Nanobody design against a STAS domain-containing protein

The target is a STAS domain-containing protein from Amycolatopsis: MASGPESVSGFEIEALRRAGAVVVRVAGEVDLAAVPWLRRFLARALADRPALLVVDLSGVEFLGIRAVSELVRARRAAGEATQVRVVAPGGASLRPLTLAGVTREVSVTATLAQALADR

The starting nanobody, numbered sequentially along its chain: QVQLVESGGGLVQAGGSLRLSCAASGRTRFIRYMGWFRQAPGKEREFVAAISVSDGSTYYADSVKGRFTISRDNAKNTVYLQMNSLKPEDTAVYYCAASGWDDVTTALEDYRYWGQGTQVTVSS

Co-folded model of the target and the binder:
Amino acid sequence: MASGPESVSGFEIEALRRAGAVVVRVAGEVDLAAVPWLRRFLARALADRPALLVVDLSGVEFLGIRAVSELVRARRAAGEATQVRVVAPGGASLRPLTLAGVTREVSVTATLAQALADR
Amino acid sequence: QVQLVESGGGLVQAGGSLRLSCAASGRTRFIRYMGWFRQAPGKEREFVAAISVSDGSTYYADSVKGRFTISRDNAKNTVYLQMNSLKPEDTAVYYCAASGWDDVTTALEDYRYWGQGTQVTVSS
């Protein structure tokens, strides 16, 4: 299979396990090229059926509409087995979520500490 | 952006040794594992070795255990692959790769970051 694409503008993603939670942290430009990676990380995170999935968008510089759709898809795939919370401090991370109405479907907090506090 | 740059490939006779290096730069805090894959002509890219950036735990494919050693220099954000007792079957392009997962994985699809590759050729 081909190697993953290289990008000058950069999209970064990591997943960290905490007791009972998985934190998926994202940075940079989350455009169409980033969507397959976001989908894969969210799917793998949910496969372990954690009590909590936190998607931390605090490092995001641009959040495309297809990426927003992946967050909704993950929330719906989580069902009742996994709580899904999103960290979106403002600006580039929060505005697309608000415009798409996603804040009505998932819990959104300003900081990671807030997202982890009510476990 | 994370960038990975490999070096150290070349031509070596069977039984010989080579040491590959991979330097990471950019937003390296997103790297949880660094490692190596390889691809021989006509074959799929396969896992070789990986090392945790947090605790230094190492993992190897069965085909290289006992012959290859992965290590890391934390100060330089650099991993090394020491390849001893090389065989013609080790001939491949070797790729440095890095993953943002905090668990080891041998699946290509879990590695977000890739170098350009370095050729290793082992002659008889």
């Amino acid at each position: 299979m081909a190697s993953g694409p290289e990008s000058v503008s950069g999209f970064e993603i990591e997943a960290l396990r905490r007791a009972g939670a998985v934190v998926v942290r994202v940075a940079g430009e989350v455009d169409l090229a980033a969507v397959p990676w976001l989908r894969r990380f969210l799917a793998r995170a949910l496969a372990d059926r954690p009590a909590l999935l936190v998607v931390d968008l605090s490092g995001v510089e641009f959040l495309g509409i297809r990426a927003v759709s992946e967050l909704v898809r993950a929330r719906r795939a989580a069902g009742e087995a996994t709580q899904v919370r999103v960290v979106a401090p403002g600006g580039a991370s929060l505005r697309p979520l608000t415009l798409a109405g996603v804040t009505r479907e998932v819990s959104v907090t300003a900081t990671l500490a807030q997202a982890l506090a009510d476990r | 952006q994370v960038q990975l740059v490999e070096s150290g490939g070349g031509l070596v006779q069977a039984g010989g040794s080579l040491r590959l290096s991979c330097a990471a730069s950019g937003r390296t805090r997103f790297i949880r594992y660094m490692g190596w894959f390889r691809q021989a002509p006509g074959k799929e890219r396969e896992f070789v070795a990986a090392i945790s950036v947090s605790d230094g735990s190492t993992y190897y494919a069965d085909s290289v255990k006992g012959r290859f050693t992965i290590s890391r220099d934390n100060a330089k954000n650099t991993v090394y692959l020491q390849m001893n007792s090389l065989k013609p079957e080790d001939t491949a392009v070797y790729y440095c790769a890095a993953s943002g997962w905090d668990d080891v994985t041998t699946a290509l699809e879990d590695y977000r970051y890739w170098g350009q590759g370095t050729q290793v050729t082992v002659s008889s």

Every structure and every effect on binding here is a computer prediction, not a measurement.

Trial 1. We replace four binder residues: Phe30→His in CDR1, and Gly100→Trp, Arg112→Tyr and Tyr113→His in CDR3. On the target, Phe30 lies across Glu12, Ile13, Glu14 and Ala27, Gly100 pairs backbones with Ala15, Arg112 touches Phe11 and Trp37, and Tyr113 hydrogen-bonds to Glu12. The variant comes out far behind in the prediction. No reliable pose emerges. Tryptophan may crowd the backbone pairing, but any of the four could be responsible.

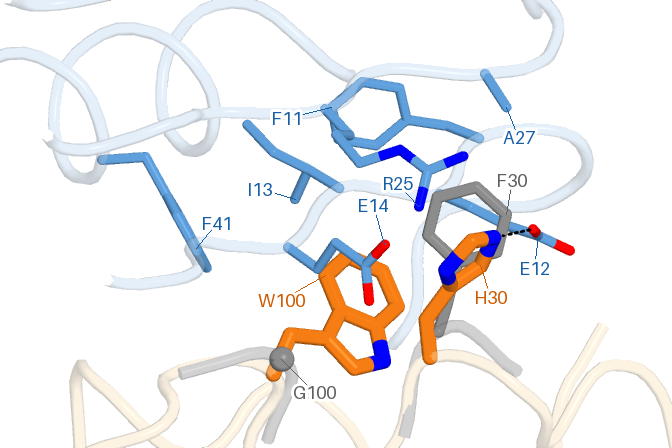
Phe30→His and Gly100→Trp near target Phe11 to Glu14 and Phe41, with old side chains gray, new ones orange and target residues blue. Throughout, dashed lines are the polar contacts of just the one model drawn; the description keeps to bonds found in a majority of the models.

Trial 2. Tyr111→Phe removes a hydroxyl from a CDR3 residue that only grazes the target's Trp37. Predicted affinity is essentially unchanged, so the starting design remains the current lead. The binder sits differently, and Phe111 makes no consistent contact, suggesting that the hydroxyl contributes little.

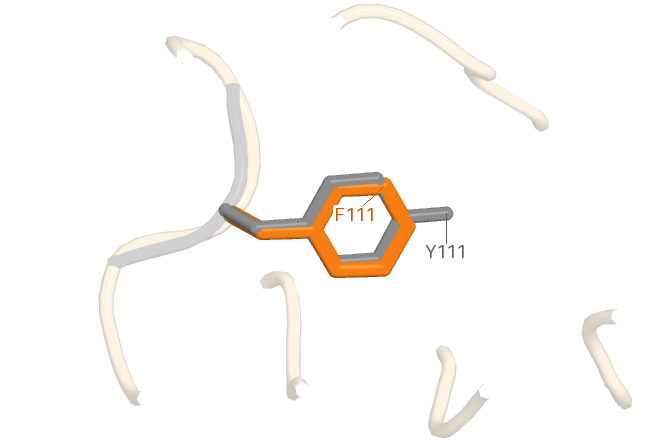
Tyr111→Phe, with the old binder laid onto the new pose and no target residue close enough to draw.

Trial 3. Phe30→Leu and Tyr113→Leu replace two aromatic rings that rest on the target's Glu12. The modelled interaction gets weaker. Leu30 still covers Glu12 to Glu14, trading Ala27 for Arg25, but Leu113 merely brushes Ser7. Hydrogen bonds to Glu12 from Tyr113 and the binder's Gln1 disappear, and a new one from Arg112 to the target's Val8 backbone apparently fails to compensate.

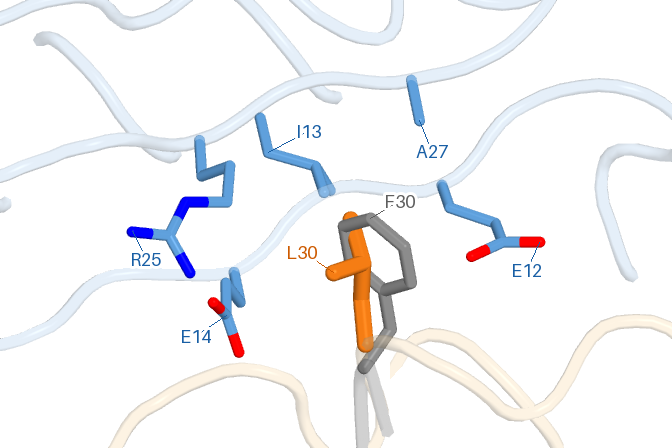
Phe30→Leu beside target Glu12, Ile13, Glu14, Arg25 and Ala27.

Trial 4. Asp103→Lys reverses the charge of a CDR3 residue that forms a salt bridge with the target's Arg17. Predicted affinity falls sharply. The model finds no convincing placement for the binder. Because this replacement stands alone, the inference is fairly direct: lysine probably turns attraction into repulsion near the target's Arg17 and Arg44.

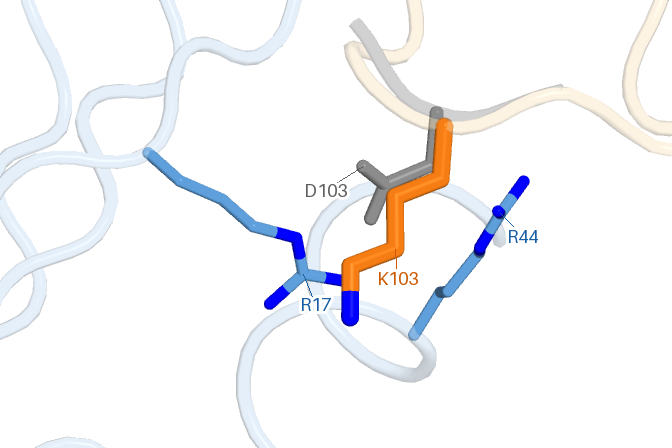
Asp103→Lys, laid onto the earlier pose, near target Arg17 and Arg44.

Trial 5. Next come Phe30→Ile and, in CDR3, Val104→Ile, Leu108→Val and Glu109→Asp. Phe30 covers the target's Glu12 to Glu14 strand, Val104 and Leu108 skim its Arg44 and Met1 respectively, and Glu109 leans on its Arg40 with a backbone hydrogen bond. This set comes out behind in the prediction. Ile30 loses Ile13 and Ala27, Asp109 loses the hydrogen bond, and Gln1 and Tyr113 stop bonding to Glu12. Thinner packing and lost bonds may both contribute.

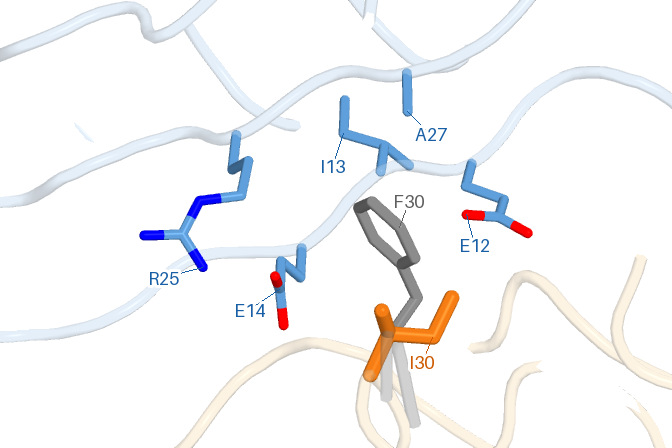
Phe30→Ile against target Glu12 to Glu14, Arg25 and Ala27.

Trial 6. Phe30→Trp enlarges the ring lying on the target's strands, while Tyr113→Lys puts a positive charge in place of a hydrogen-bond partner of target Glu12. The modelled interaction weakens. Without a trustworthy pose, we cannot tell whether tryptophan fits poorly or lysine is an inadequate substitute for tyrosine.

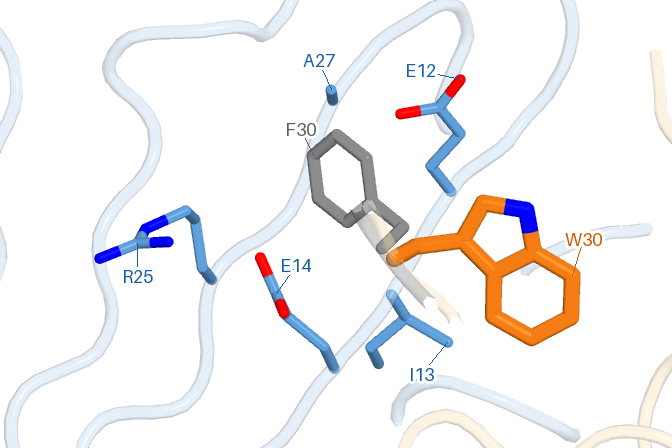
Phe30→Trp with target Glu12 to Glu14, Arg25 and Ala27.

Trial 7. We combine Phe30→Leu and Arg32→Met in CDR1 with Leu108→Ile and Tyr111→Phe. Arg32 forms a salt bridge with the target's Glu14 and touches Leu16, Phe30 packs alongside, and the other two make glancing contacts. Predicted affinity drops steeply. The pose is uncertain. Tyr111→Phe was neutral alone, so a smaller residue at 30 and the loss of a polar partner for Glu14 are plausible causes.

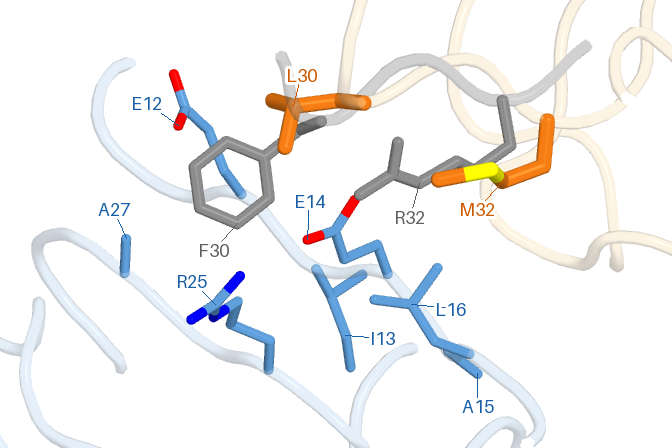
Phe30→Leu and Arg32→Met along target Glu12 to Leu16.

Trial 8. Asp102→Leu, Asp103→Trp, Arg112→Leu and Tyr113→Leu all make CDR3 more hydrophobic. Asp102 bonds to the backbones of the target's Ala15 and Arg17, Asp103 pairs with Arg17's charge, and Arg112 and Tyr113 hold the target's Phe11 and Glu12. In the prediction, the variant lands far behind the current lead. It has no dependable pose. Removing the acids beside Arg17 is a likely cost, though nothing here isolates it.

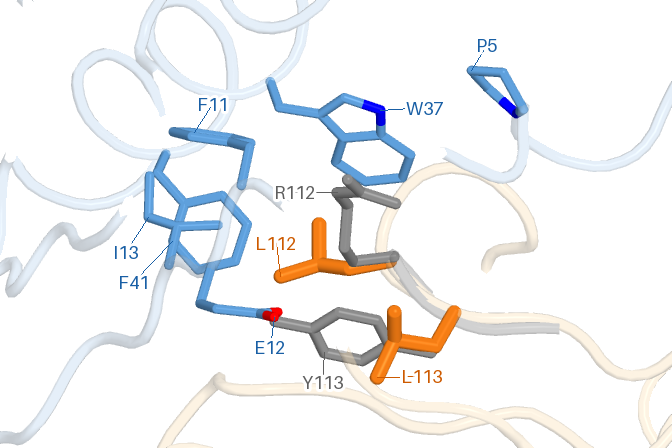
Arg112→Leu and Tyr113→Leu, laid onto the earlier pose, near target Phe11, Glu12 and Trp37.

Trial 9. Arg29→Ile changes a CDR1 residue that forms a salt bridge with the target's Glu14 but also sits near its like-charged Arg25. Predicted affinity holds about level, and we keep arginine. Ile29 makes only slight contact with either target residue. Perhaps losing an attraction and a repulsion together roughly cancels out.

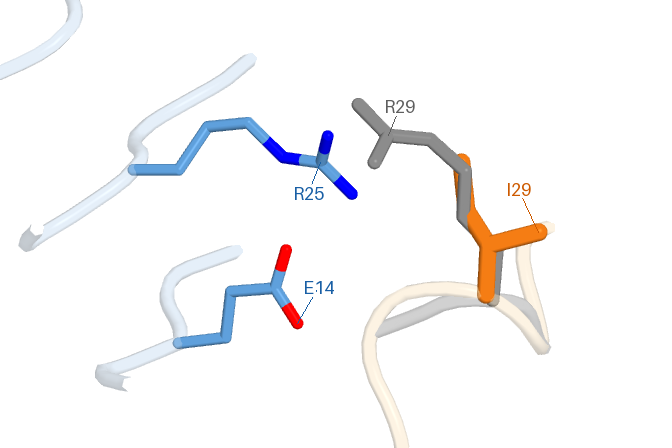
Arg29→Ile near target Glu14 and Arg25.

Trial 10. Two CDR3 positions change, Ser99→Thr and Arg112→Leu. Ser99 has no regular target contact, while Arg112 lies against the target's Phe11 and Trp37 and bonds to Phe11's backbone. Predicted affinity rises, and this becomes the current lead. Leu112 gives up that bond but adds the target's Val8, and a nonpolar side chain plausibly suits this greasy patch. The binder's Gln1 gains bonds to Ser9 and Gly10, and its Arg27 a salt bridge to Glu12, while Tyr113's bond to Glu12 goes. Thr99 stays off the target but could help indirectly.

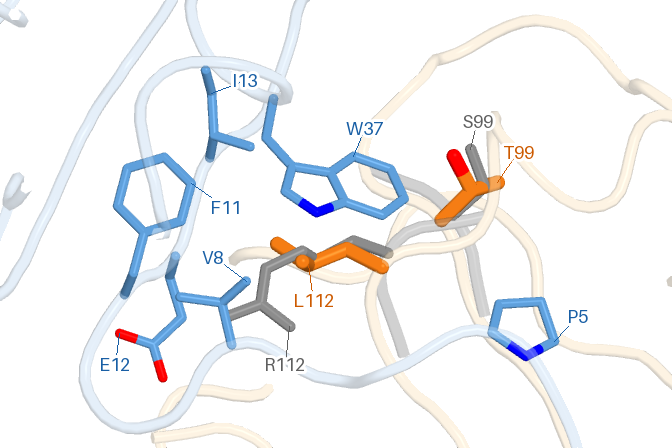
Arg112→Leu and Ser99→Thr with target Val8, Phe11 and Trp37.

Trial 11. Leu112→Ile moves the branch point of the side chain nestled against the target's Val8, Phe11 and Trp37. The modelled interaction is about as strong as before, and leucine stays. Ile112 keeps both aromatic partners but misses Val8, and the binder's Trp114 leaves the target's Pro5. Covering the aromatic rings seems to matter more than the exact shape.

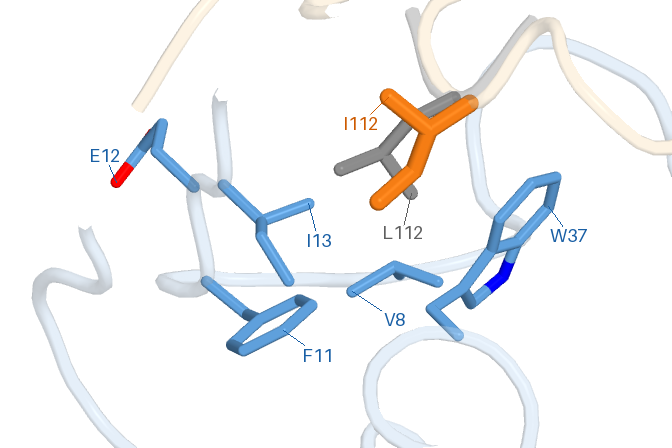
Leu112→Ile beside target Val8, Phe11 and Trp37.

Trial 12. Now we try Phe30→Arg and Asp110→Tyr. In the current lead, Phe30 spans the target's Glu12 to Glu14 and Arg25 to Ala27, while Asp110 in CDR3 forms salt bridges with the helical Arg40 and Arg44. The modelled interaction gets much weaker. Arg30 pairs with Glu12 and Glu14, but covers less surface and approaches Arg25. Tyr110 rests on the helix without balancing its charge, and the binder's Gln1 and Val2 lose their bonds to Glu12. The new salt bridges apparently cannot repay these losses.

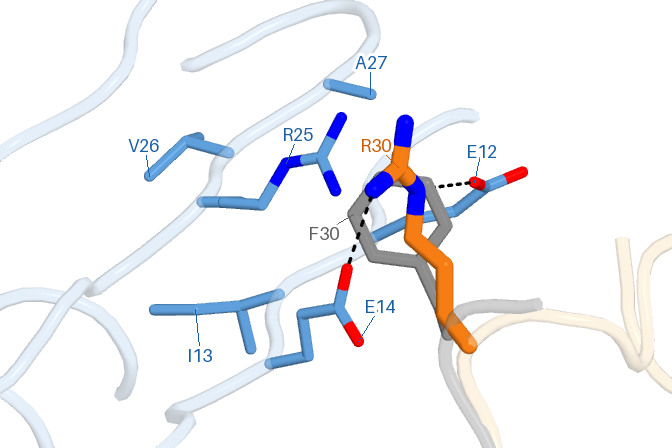
Phe30→Arg among target Glu12 to Glu14 and Arg25 to Ala27.

Trial 13. Arg32→His alters the residue that pairs with the target's Glu14 and touches Leu16. This variant comes out far ahead in the prediction and takes over as the current lead. His32 hydrogen-bonds to Glu14 and keeps Leu16. A compact, mostly neutral ring may fit better near the target's Arg25 while still providing the polar partner that methionine could not. Elsewhere, the binder's Arg29 gains a salt bridge to Glu12 and Tyr113 bonds to Phe11's backbone, while Gln1 and Val2 release Glu12.

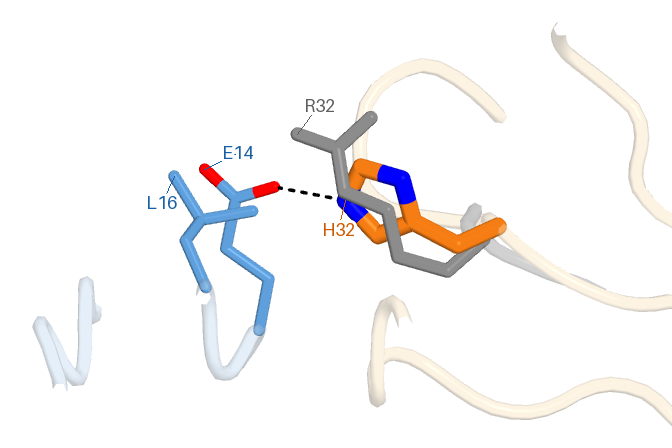
Arg32→His next to target Glu14 and Leu16.

Trial 14. We pair Val53→Ile, at a CDR2 position without steady target contact, with Leu112→Ile on the target's Val8, Phe11 and Trp37 patch. The prediction shows no real difference, so the current lead stands. Ile53 remains off the interface and Ile112 reaches all of the patch, again suggesting that leucine and isoleucine are interchangeable here.

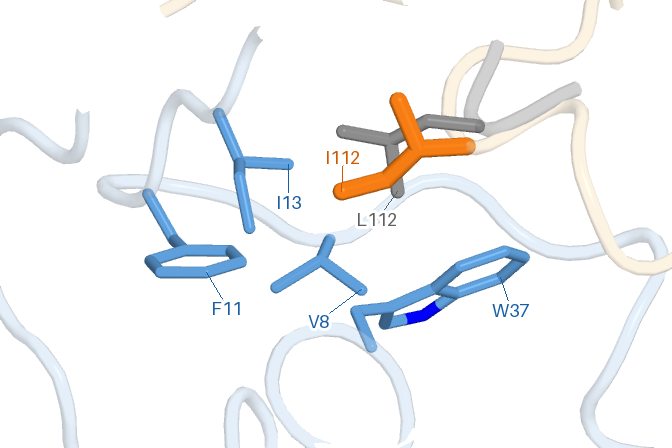
Leu112→Ile with target Val8, Phe11, Ile13 and Trp37.

Trial 15. The replacements are Gly100→Ile, Ala107→Tyr, Tyr111→Phe and Tyr113→Phe, all in CDR3. Gly100 and Tyr113 bond to the backbones of the target's Ala15 and Phe11, while Ala107 and Tyr111 lightly touch its Arg40 and Trp37. Predicted affinity falls a long way. No credible pose remains. As in trial 1, bulk at position 100 may obstruct backbone pairing, but both trials also change Tyr113, among other residues.

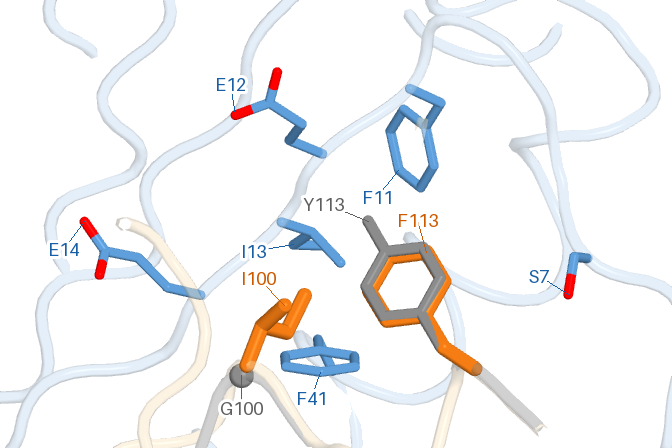
Gly100→Ile and Tyr113→Phe, laid onto the earlier pose, near target Phe11 to Glu14 and Phe41.

Trial 16. We make Val53→Ile, Asp55→Gly, Val104→Glu and Leu112→Ile. The first two, in CDR2, have no lasting target contact, Val104 grazes the target's Arg44, and Leu112 sits on its hydrophobic patch. The modelled interaction gets stronger, and all four are carried forward. Glu104 makes a backbone hydrogen bond with Arg44, the binder's Trp101 gains the target's Val22, and Ile112 keeps Phe11 and Trp37. The two isoleucines were neutral in trial 14, which points toward Glu104 or Gly55. An acid should suit this arginine-rich surface, but neither replacement is tested alone.

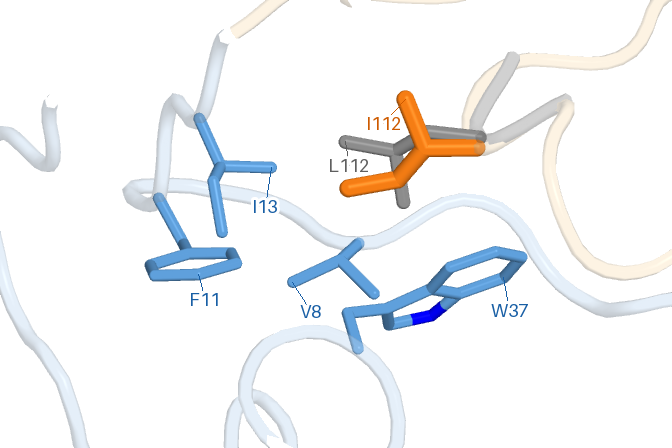
Leu112→Ile near target Val8, Phe11, Ile13 and Trp37.

That variant is the best design overall, far ahead of the start in the prediction and with a confidently modelled interface. Its net replacements are Arg32→His, Val53→Ile, Asp55→Gly, Ser99→Thr, Val104→Glu and Arg112→Ile.

Its sequence is: QVQLVESGGGLVQAGGSLRLSCAASGRTRFIHYMGWFRQAPGKEREFVAAISISGGSTYYADSVKGRFTISRDNAKNTVYLQMNSLKPEDTAVYYCAATGWDDETTALEDYIYWGQGTQVTVSS

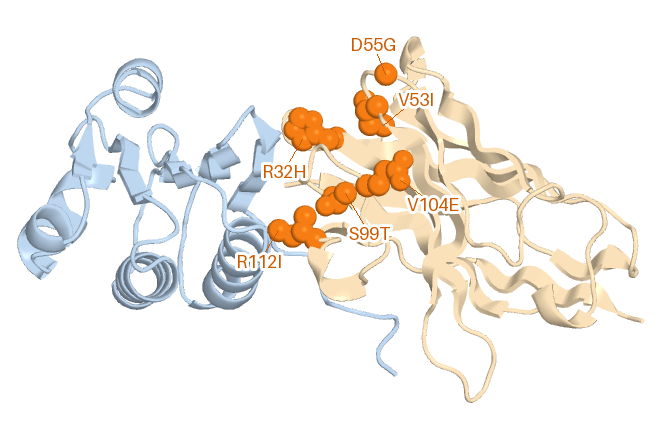
The final complex, with the target pale blue, the binder pale orange and side chains that differ from the start as orange spheres.

So what does this target want? Along its Glu12 to Leu16 strand, the predictions favor phenylalanine at binder position 30 for broad packing and histidine at 32 as a compact partner for Glu14. They favor keeping Gly100 and Asp102, which pair with the backbone of the target's Ala15. Between them, Trp101 packs between strand and helix, although it is never varied.

Facing the target's Arg17, Arg18, Arg40 and Arg44, the predictions favor acids at binder positions 102, 103 and 110, and possibly 104. Against its Phe11 and Trp37, they favor leucine or isoleucine at 112, with Tyr113 retained next door.

The clearest thing to avoid is positive charge at binder position 103. Bulk at 100, hydrophobic substitutes for the CDR3 aspartates, and replacing Phe30 or Tyr113 also accompany weaker predicted binding, though always in combination with other changes.